# Designing a minibinder against a Pontibacter PepSY-like protein

The target is a putative beta-lactamase-inhibitor-like, PepSY-like domain-containing protein from Pontibacter.

Target sequence: MKLMTMSFLAASFFSLSTLPFIDQDQDIPQSEVPSVVLNALSSAYPNAASVEWEKVKDIYEAEFDIDTKEYTVQLSATGTILQTKQDLGDTELPEAVKSAIAANYKNYKLDDADLLEKDGRQYYQVELDGRLKDKKLVLDAAGKEQNNVSYWD

Starting binder sequence: MYEAKVKVYVRYPDAREVLAQLMALKAELRRRHGGRGRVMAKPMSVEENVYRFIIRVKARSEGDLREFVELVERAARARLRAHGIEVLEIEVKQ

Here is the predicted structure of the unmutated complex.
Amino acid sequence: MKLMTMSFLAASFFSLSTLPFIDQDQDIPQSEVPSVVLNALSSAYPNAASVEWEKVKDIYEAEFDIDTKEYTVQLSATGTILQTKQDLGDTELPEAVKSAIAANYKNYKLDDADLLEKDGRQYYQVELDGRLKDKKLVLDAAGKEQNNVSYWD
Amino acid sequence: MYEAKVKVYVRYPDAREVLAQLMALKAELRRRHGGRGRVMAKPMSVEENVYRFIIRVKARSEGDLREFVELVERAARARLRAHGIEVLEIEVKQ
């Protein structure tokens, strides 16, 4: 039996009268995902397998693998894909992105990287480990930082 | 929801084989624990034949998170050692 069903029931039992704001994202079973959202995902990603669903307010997030890469897809309740991300290793970052990080963040180590797609555009989001604190950046393929594009955690 | 990153540093000549073992671990964690155990398929080169991988874990409480992190760390060590992959260090970041 899958744990997603158990998590849903437990969360709804405890949360009605006393939960003020601890956790906005909830694992949900596929049966609770609107058909229009399921259809939008399967149309865009026909090879998605073992899809796990979360709901944050009125937004649905799907998590799945294709060819050893993990994808996350954010959809509206009406089936519009709002943004997507997929895992990247360091060899998959454009050289311009790696060079910009090396030039501008000398005492940081690359911790995490994703290919972010939003509004028909591709970005590279990276998390850098520093000695005191981490940095989260969004860059284009030329290595230019994009201050108007939010890092998607 | 509480999250932690379990960062696994290994010495091995073929990062793809390490990745395959961690993806197998991910599949096992999903079967047994749902979305609590997420492996990020992101090898980051540290130096020649040394790679870092991240396992993201989630839980509904800090106590459950700590317990699950310990389970994941033990399972990763056991699987990697069983396949001849040297584990140099496992670092937990919350």

All structures and binding outcomes here are computed predictions, and none was measured experimentally.

## The first helix and the binder's edges

Round 1 made the binder changes K26->L + S45->E. K26, on the first helix, had formed salt bridges with target D65 and E70, while the backbone of S45, on the third strand, hydrogen-bonded to target D90. The variant was expected to be a weaker binder than the starting design, which remained the baseline. The binder shifted and neither new residue held a contact. Leucine cannot pair with acids, and glutamate may have been repelled by target D90.

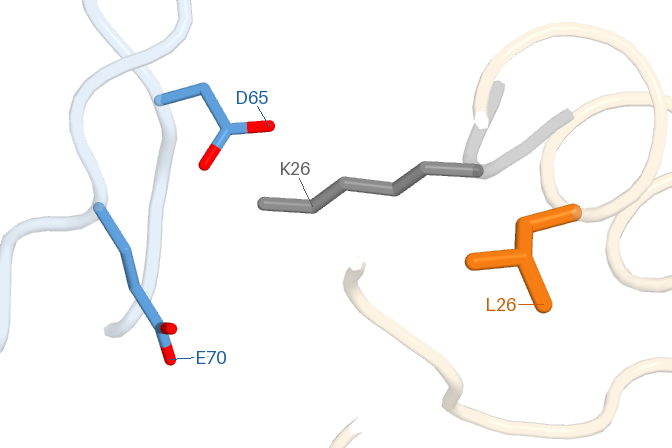
K26->L beside target D65 and E70, with the old side chain gray, the new one orange and target residues blue. These views use one predicted model apiece and draw its polar contacts as dashes; only those that persist from model to model count as bonds in the text.

In round 2, M1->R + K93->N altered both ends of the chain. M1 had grazed target D25, and K93 had paired with target D129 and D134. The variant was expected to bind about as well as the baseline and was not kept. R1 only brushed the target and N93 lost the salt bridges, suggesting that they were dispensable or offset elsewhere.

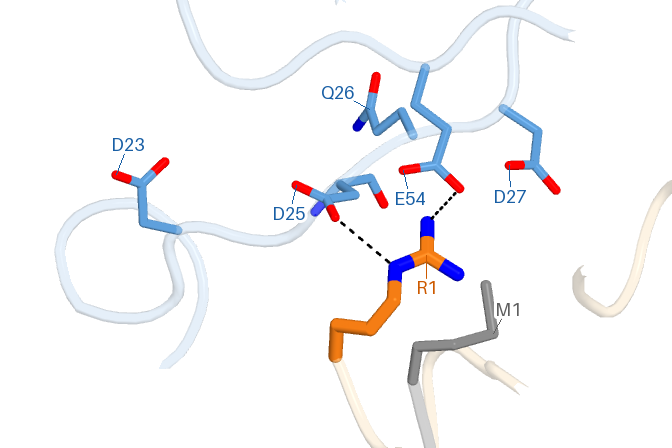
M1->R near target D23, D25, Q26, D27 and E54.

## The sheet facing target D87 and D111

Round 3 introduced A41->H + R52->K. A41, on the second strand, had scarcely reached target T68 and D87. R52, on the fourth, had met target D111 through packing, a salt bridge and a backbone hydrogen bond. This design was expected to be a stronger binder and became the baseline. H41 hydrogen-bonded to target D87, while K52 kept the salt bridge and bonded to the backbone of target L110. Histidine's polar reach and lysine's fit could both have helped.

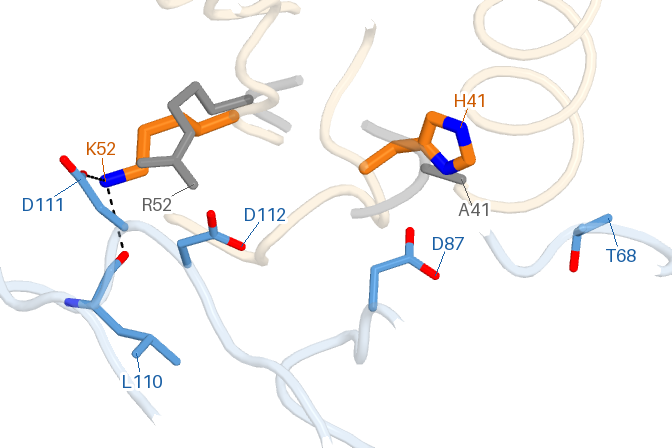
A41->H + R52->K with target T68, D87 and L110 to D112.

Round 4 tried R38->Q + K52->R. R38, on the second strand, had paired with target E54 and E63, and K52 with target D111. A weaker binder was predicted. Q38 made no lasting contact, and R52 kept its salt bridge but lay near the positive target K109. Either lost attraction or added repulsion might have been responsible.

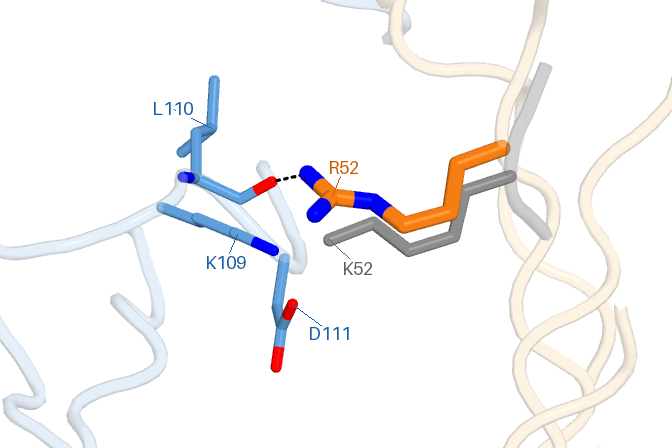
K52->R with target K109, L110 and D111.

Round 5 combined Y2->Q + K52->N. Y2, on the first strand, had no stable target contact, whereas K52 engaged target L110 and D111. The result was expected to be a weaker binder. Q2 stayed unengaged, and the short, neutral N52 offered only a hydrogen bond to target D111, probably a poor substitute for a salt bridge.

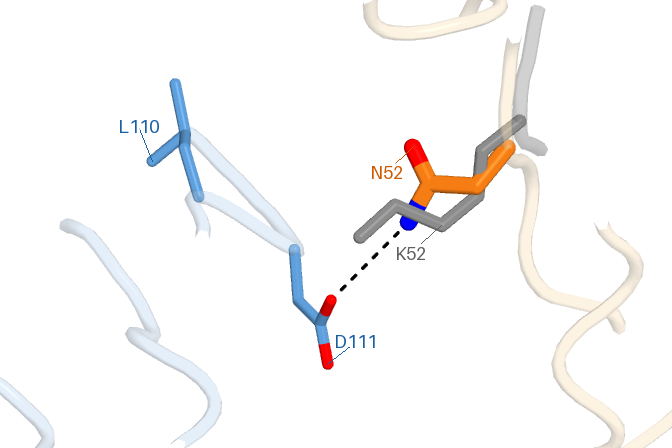
K52->N beside target L110 and D111.

## The helix and sheet together

Round 6 applied Y2->Q + K26->N, replacing the unengaged tyrosine and the lysine that bridged target D65 and E70. The prediction was for a weaker binder. Neither new residue held the target, and the binder moved. As in round 1, losing the charge at position 26 was a plausible cause, though Y2->Q was never tested alone.

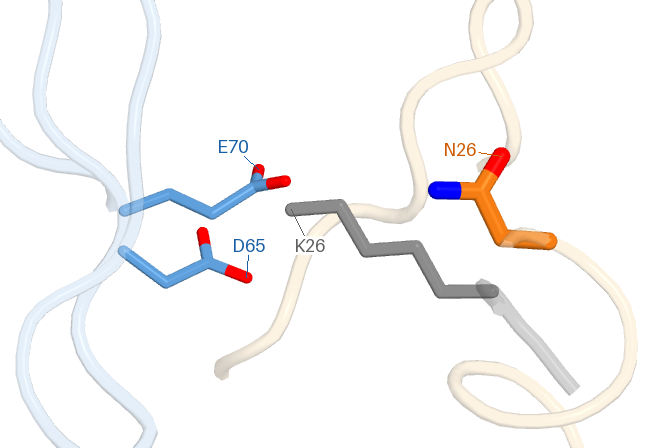
K26->N beside target D65 and E70.

In round 7 came L19->F + M40->F. L19, on the first helix, had rested against target T68, and M40, on the second strand, had skimmed target D112 and D114. This pair was expected to make a weaker binder. F19 lost the packing and F40 only grazed target E70 and D112, so aromatic bulk apparently gained little on this polar surface.

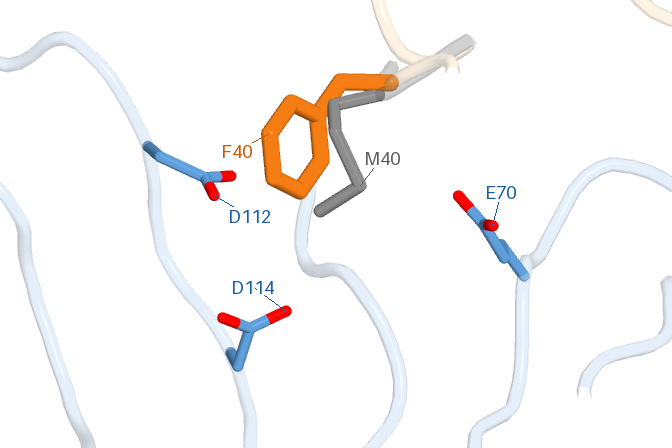
M40->F near target E70, D112 and D114.

Round 8 tested K5->F + I54->M. From the first strand, K5 had formed salt bridges with target D111, E127 and D134, while I54 on the fourth packed against target D111. The design was expected to be a weaker binder than the baseline. It shifted, with F5 disengaged and M54 hardly reaching target D111. Removing a positive charge from this acidic cluster was likely costly, and looser packing may have contributed.

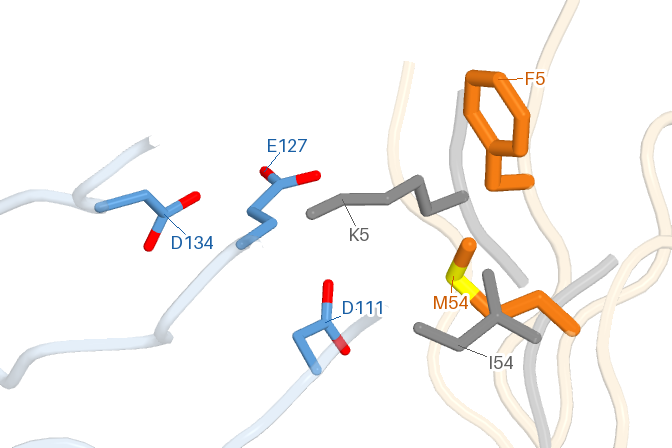
K5->F + I54->M with target D111, E127 and D134.

Round 9 made K7->R + M23->Q. K7, on the first strand, had paired with target D111 and D129, and the helical M23 had lain against target D65 and T68. Here the expectation was a weaker binder. R7 preserved the salt bridges, but Q23 touched only target T68. Binder R30 also lost target D65, and binder I54 lost target D111, so keeping the charge seemingly could not protect the surrounding fit.

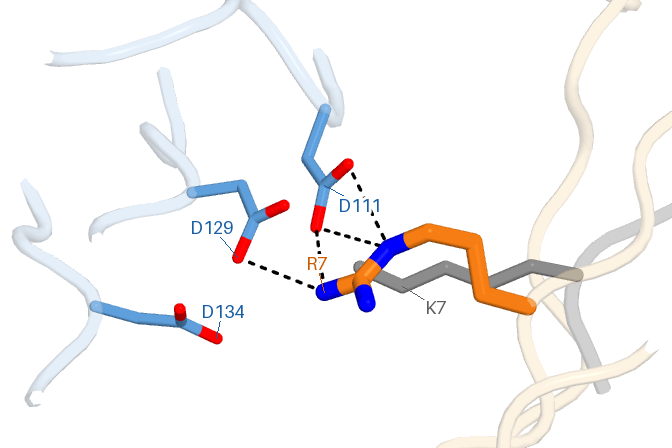
K7->R with target D111, D129 and D134.

Round 10 brought K26->R + K42->T. K26 had bridged target D65 and E70. K42, in a loop, had hydrogen-bonded to target T68 and lain along target D87 to G89, near the like-charged target K69. The variant was expected to be a weaker binder. R26 kept its partners and added target D87, but T42 touched only target G89, and binder S45 lost its bond to target D90. Threonine may have been too short.

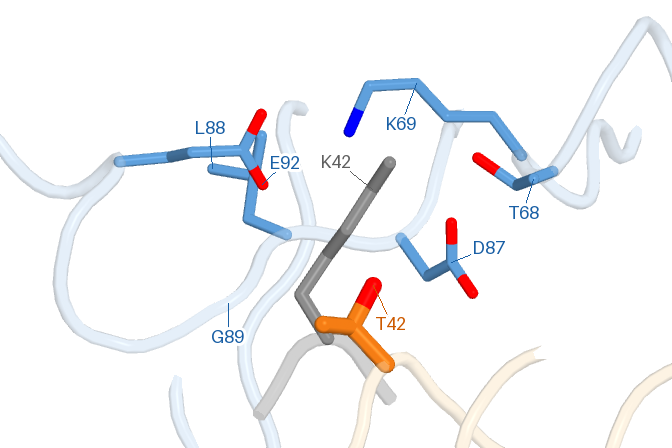
K42->T with target T68, K69, D87 to G89 and E92.

Round 11 paired R30->E + K52->R. R30, on the first helix, had formed salt bridges with target E52, D65 and E70, while K52 held target L110 and D111. Together they were expected to yield a weaker binder. R52 still engaged target D111, but E30 faced the negative target E52, making the charge reversal the likelier cause.

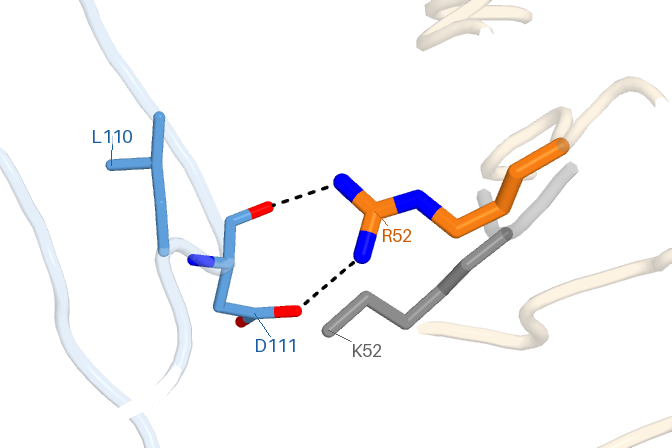
K52->R beside target L110 and D111.

The changes in round 12 were L19->R + K52->E, at the residues packed against target T68 and D111, respectively. A weaker binder was expected. In the shifted complex, R19 only brushed target T68. Binder E52 paired with target K109 but sat near target D111, where repulsion, along with the lost packing, may have outweighed that gain.

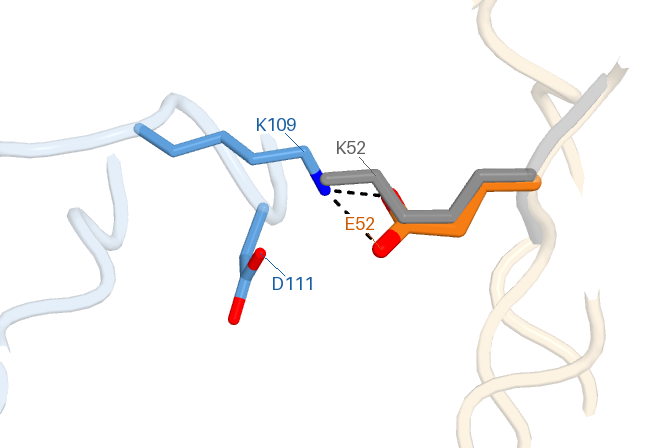
K52->E with target K109 and D111, the old binder overlaid on the new pose.

## The second strand and its surroundings

Round 13 made R38->M + E73->K. R38 had paired with target E54 and E63, and E73, on the second helix, had no lasting target contact. The new design was expected to be a stronger binder, and it became the baseline. Neither new residue held the target, but the binder shifted, its R36 pairing with target D27 and its H41 packing against target D112. The benefit may have come from this repositioning or the higher net positive charge. Since both glutamine and methionine dropped the salt bridges at position 38, that loss alone could not explain round 4.

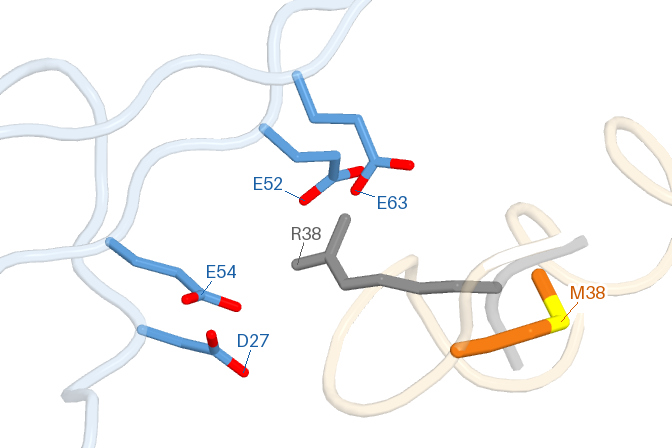
R38->M near target D27, E52, E54 and E63.

Round 14 examined M40->R + H41->A. M40 had lightly touched target E70 and D87, while H41 hydrogen-bonded to target D87 and leaned on target D112. The outcome was a predicted weaker binder. R40 paired with target D87 and D114 but approached the positive target K85. A41 touched target T68 and reached target D87 only through its backbone. The new salt bridges perhaps could not offset the repulsion and the missing histidine.

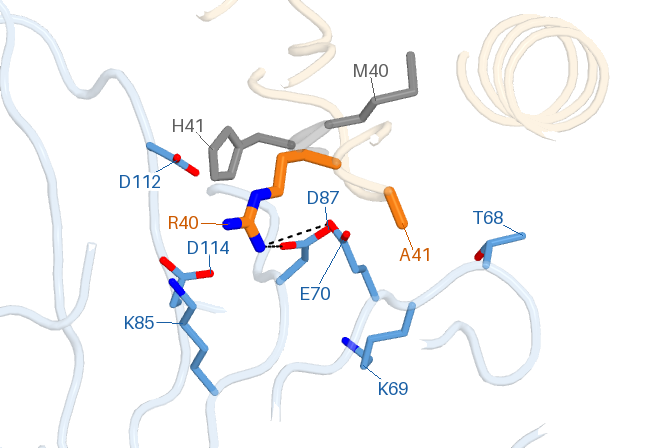
M40->R + H41->A with target T68 to E70, K85, D87, D112 and D114.

In round 15, the changes were R30->H + P43->L. R30 had bridged target E63 and D65, and the loop residue P43 had skimmed target G89 and D90. This variant was expected to be a far weaker binder. H30 made only a hydrogen bond to target E52, and L43 grazed target G89. The binder moved, its K5 losing target D111 and D134 and its H41 losing the bond to target D87. Reduced helix charge and the loss of proline's rigidity could both have mattered.

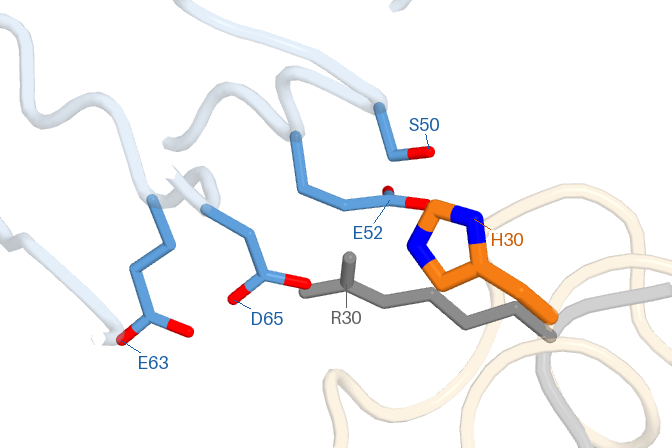
R30->H with target S50, E52, E63 and D65.

Round 16 introduced K42->Q + K58->R. K42 had run along target D87 to G89 and paired with target E92, while K58, on the fourth strand, had no stable partner. Expected to be a stronger binder, this design became the baseline. Q42 stayed against target D87 and L88 and hydrogen-bonded to the backbone of target T68. R58 formed salt bridges with target E54 and E63, the former partners of binder R38. Arginine's reach probably helped, and glutamine may have kept the length that threonine lacked.

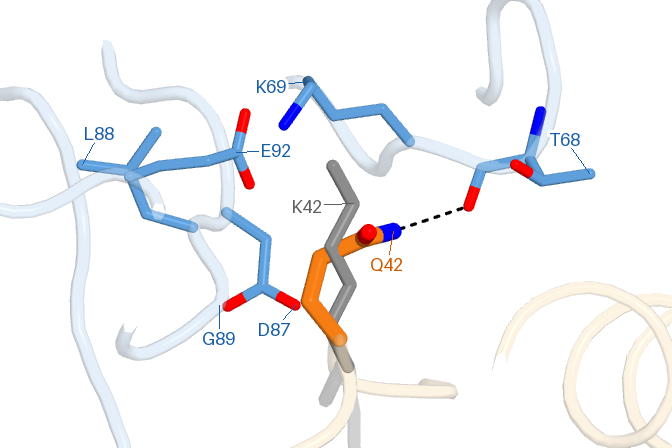
K42->Q with target T68, K69, D87 to G89 and E92.

## The loop near target E52

Round 17 tried G35->P + R36->A. In this loop, G35 had just reached target E52, while R36 packed against it and paired with target D27. The variant was expected to be a binder of similar strength, so the baseline stayed. P35 settled against target E52 and A36 lost the salt bridge, possibly an even trade.

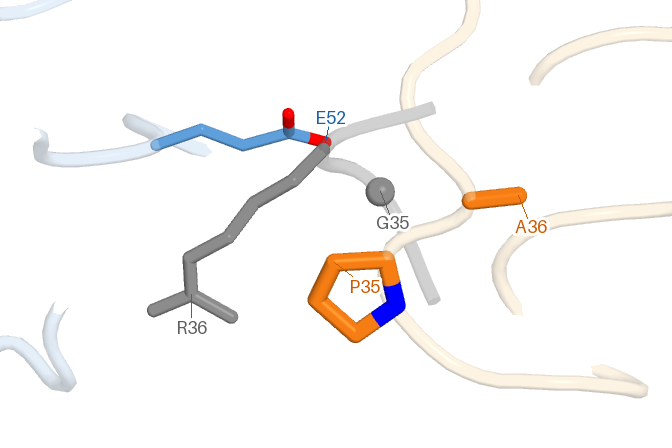
G35->P + R36->A beside target E52, the old binder overlaid on the new pose.

Round 18 combined K26->R + G35->R. K26 had bridged target D65 and E70, and G35 had grazed target E52. The design was expected to be a weaker binder. R35 paired with target E52, D65 and E70, but R26 kept only target E70. As the binder shifted, its R30 lost target E52 and its H41 lost the bond to target D87. The new arginine may have displaced existing interactions.

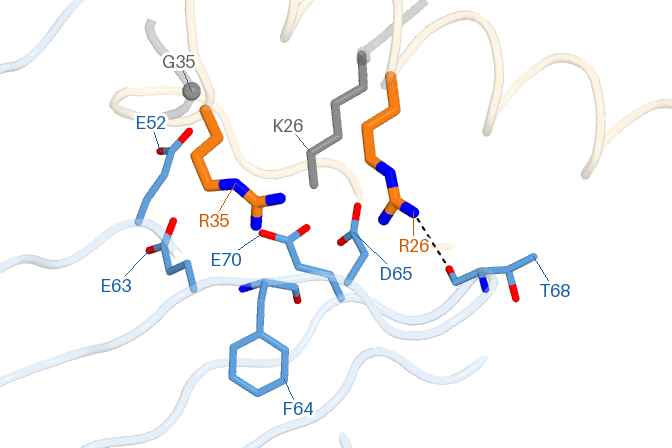
K26->R + G35->R with target E52, E63 to D65, T68 and E70, the old binder overlaid on the new pose.

## What the target asks of a binder

The best design came from round 16 and carried R38->M + A41->H + K42->Q + R52->K + K58->R + E73->K. It was expected to be a far stronger binder than the start, with a confidently predicted interface.

Final binder sequence: MYEAKVKVYVRYPDAREVLAQLMALKAELRRRHGGRGMVMHQPMSVEENVYKFIIRVRARSEGDLREFVELVKRAARARLRAHGIEVLEIEVKQ

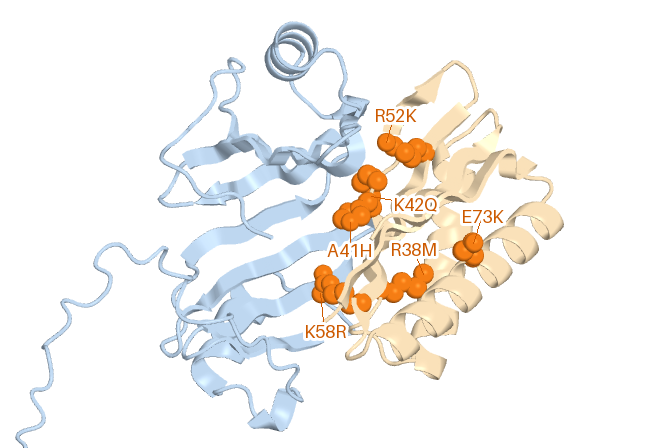
The final complex, target pale blue and binder pale orange, with side chains that differ from the start as orange spheres.

Because changes came in pairs, individual preferences remained inferences. The predictions favored long, positive side chains facing the target's acids. On the sheet, binder K5, K7, K52 and R56 met the cluster of target D111, D112, E127, D129 and D134. Binder K26, R30 and R58 met target E52, E54, E63, D65 and E70.

Between these patches, the predictions favored polar side chains: binder H41 bonding to target D87 and D112, and binder Q42 to the backbone of target T68. Aliphatic residues supplied packing, with binder L19 and M23 on target T68, and M44 and I54 near target D111.

Designs fared worse with acids at binder positions 30, 45 or 52, neutral residues at 5, 26, 30 or 52, aromatics at 19 and 40, threonine at 42, or leucine replacing P43. Extra salt bridges were no guarantee, so the predictions favored placing charge where it left neighboring contacts intact.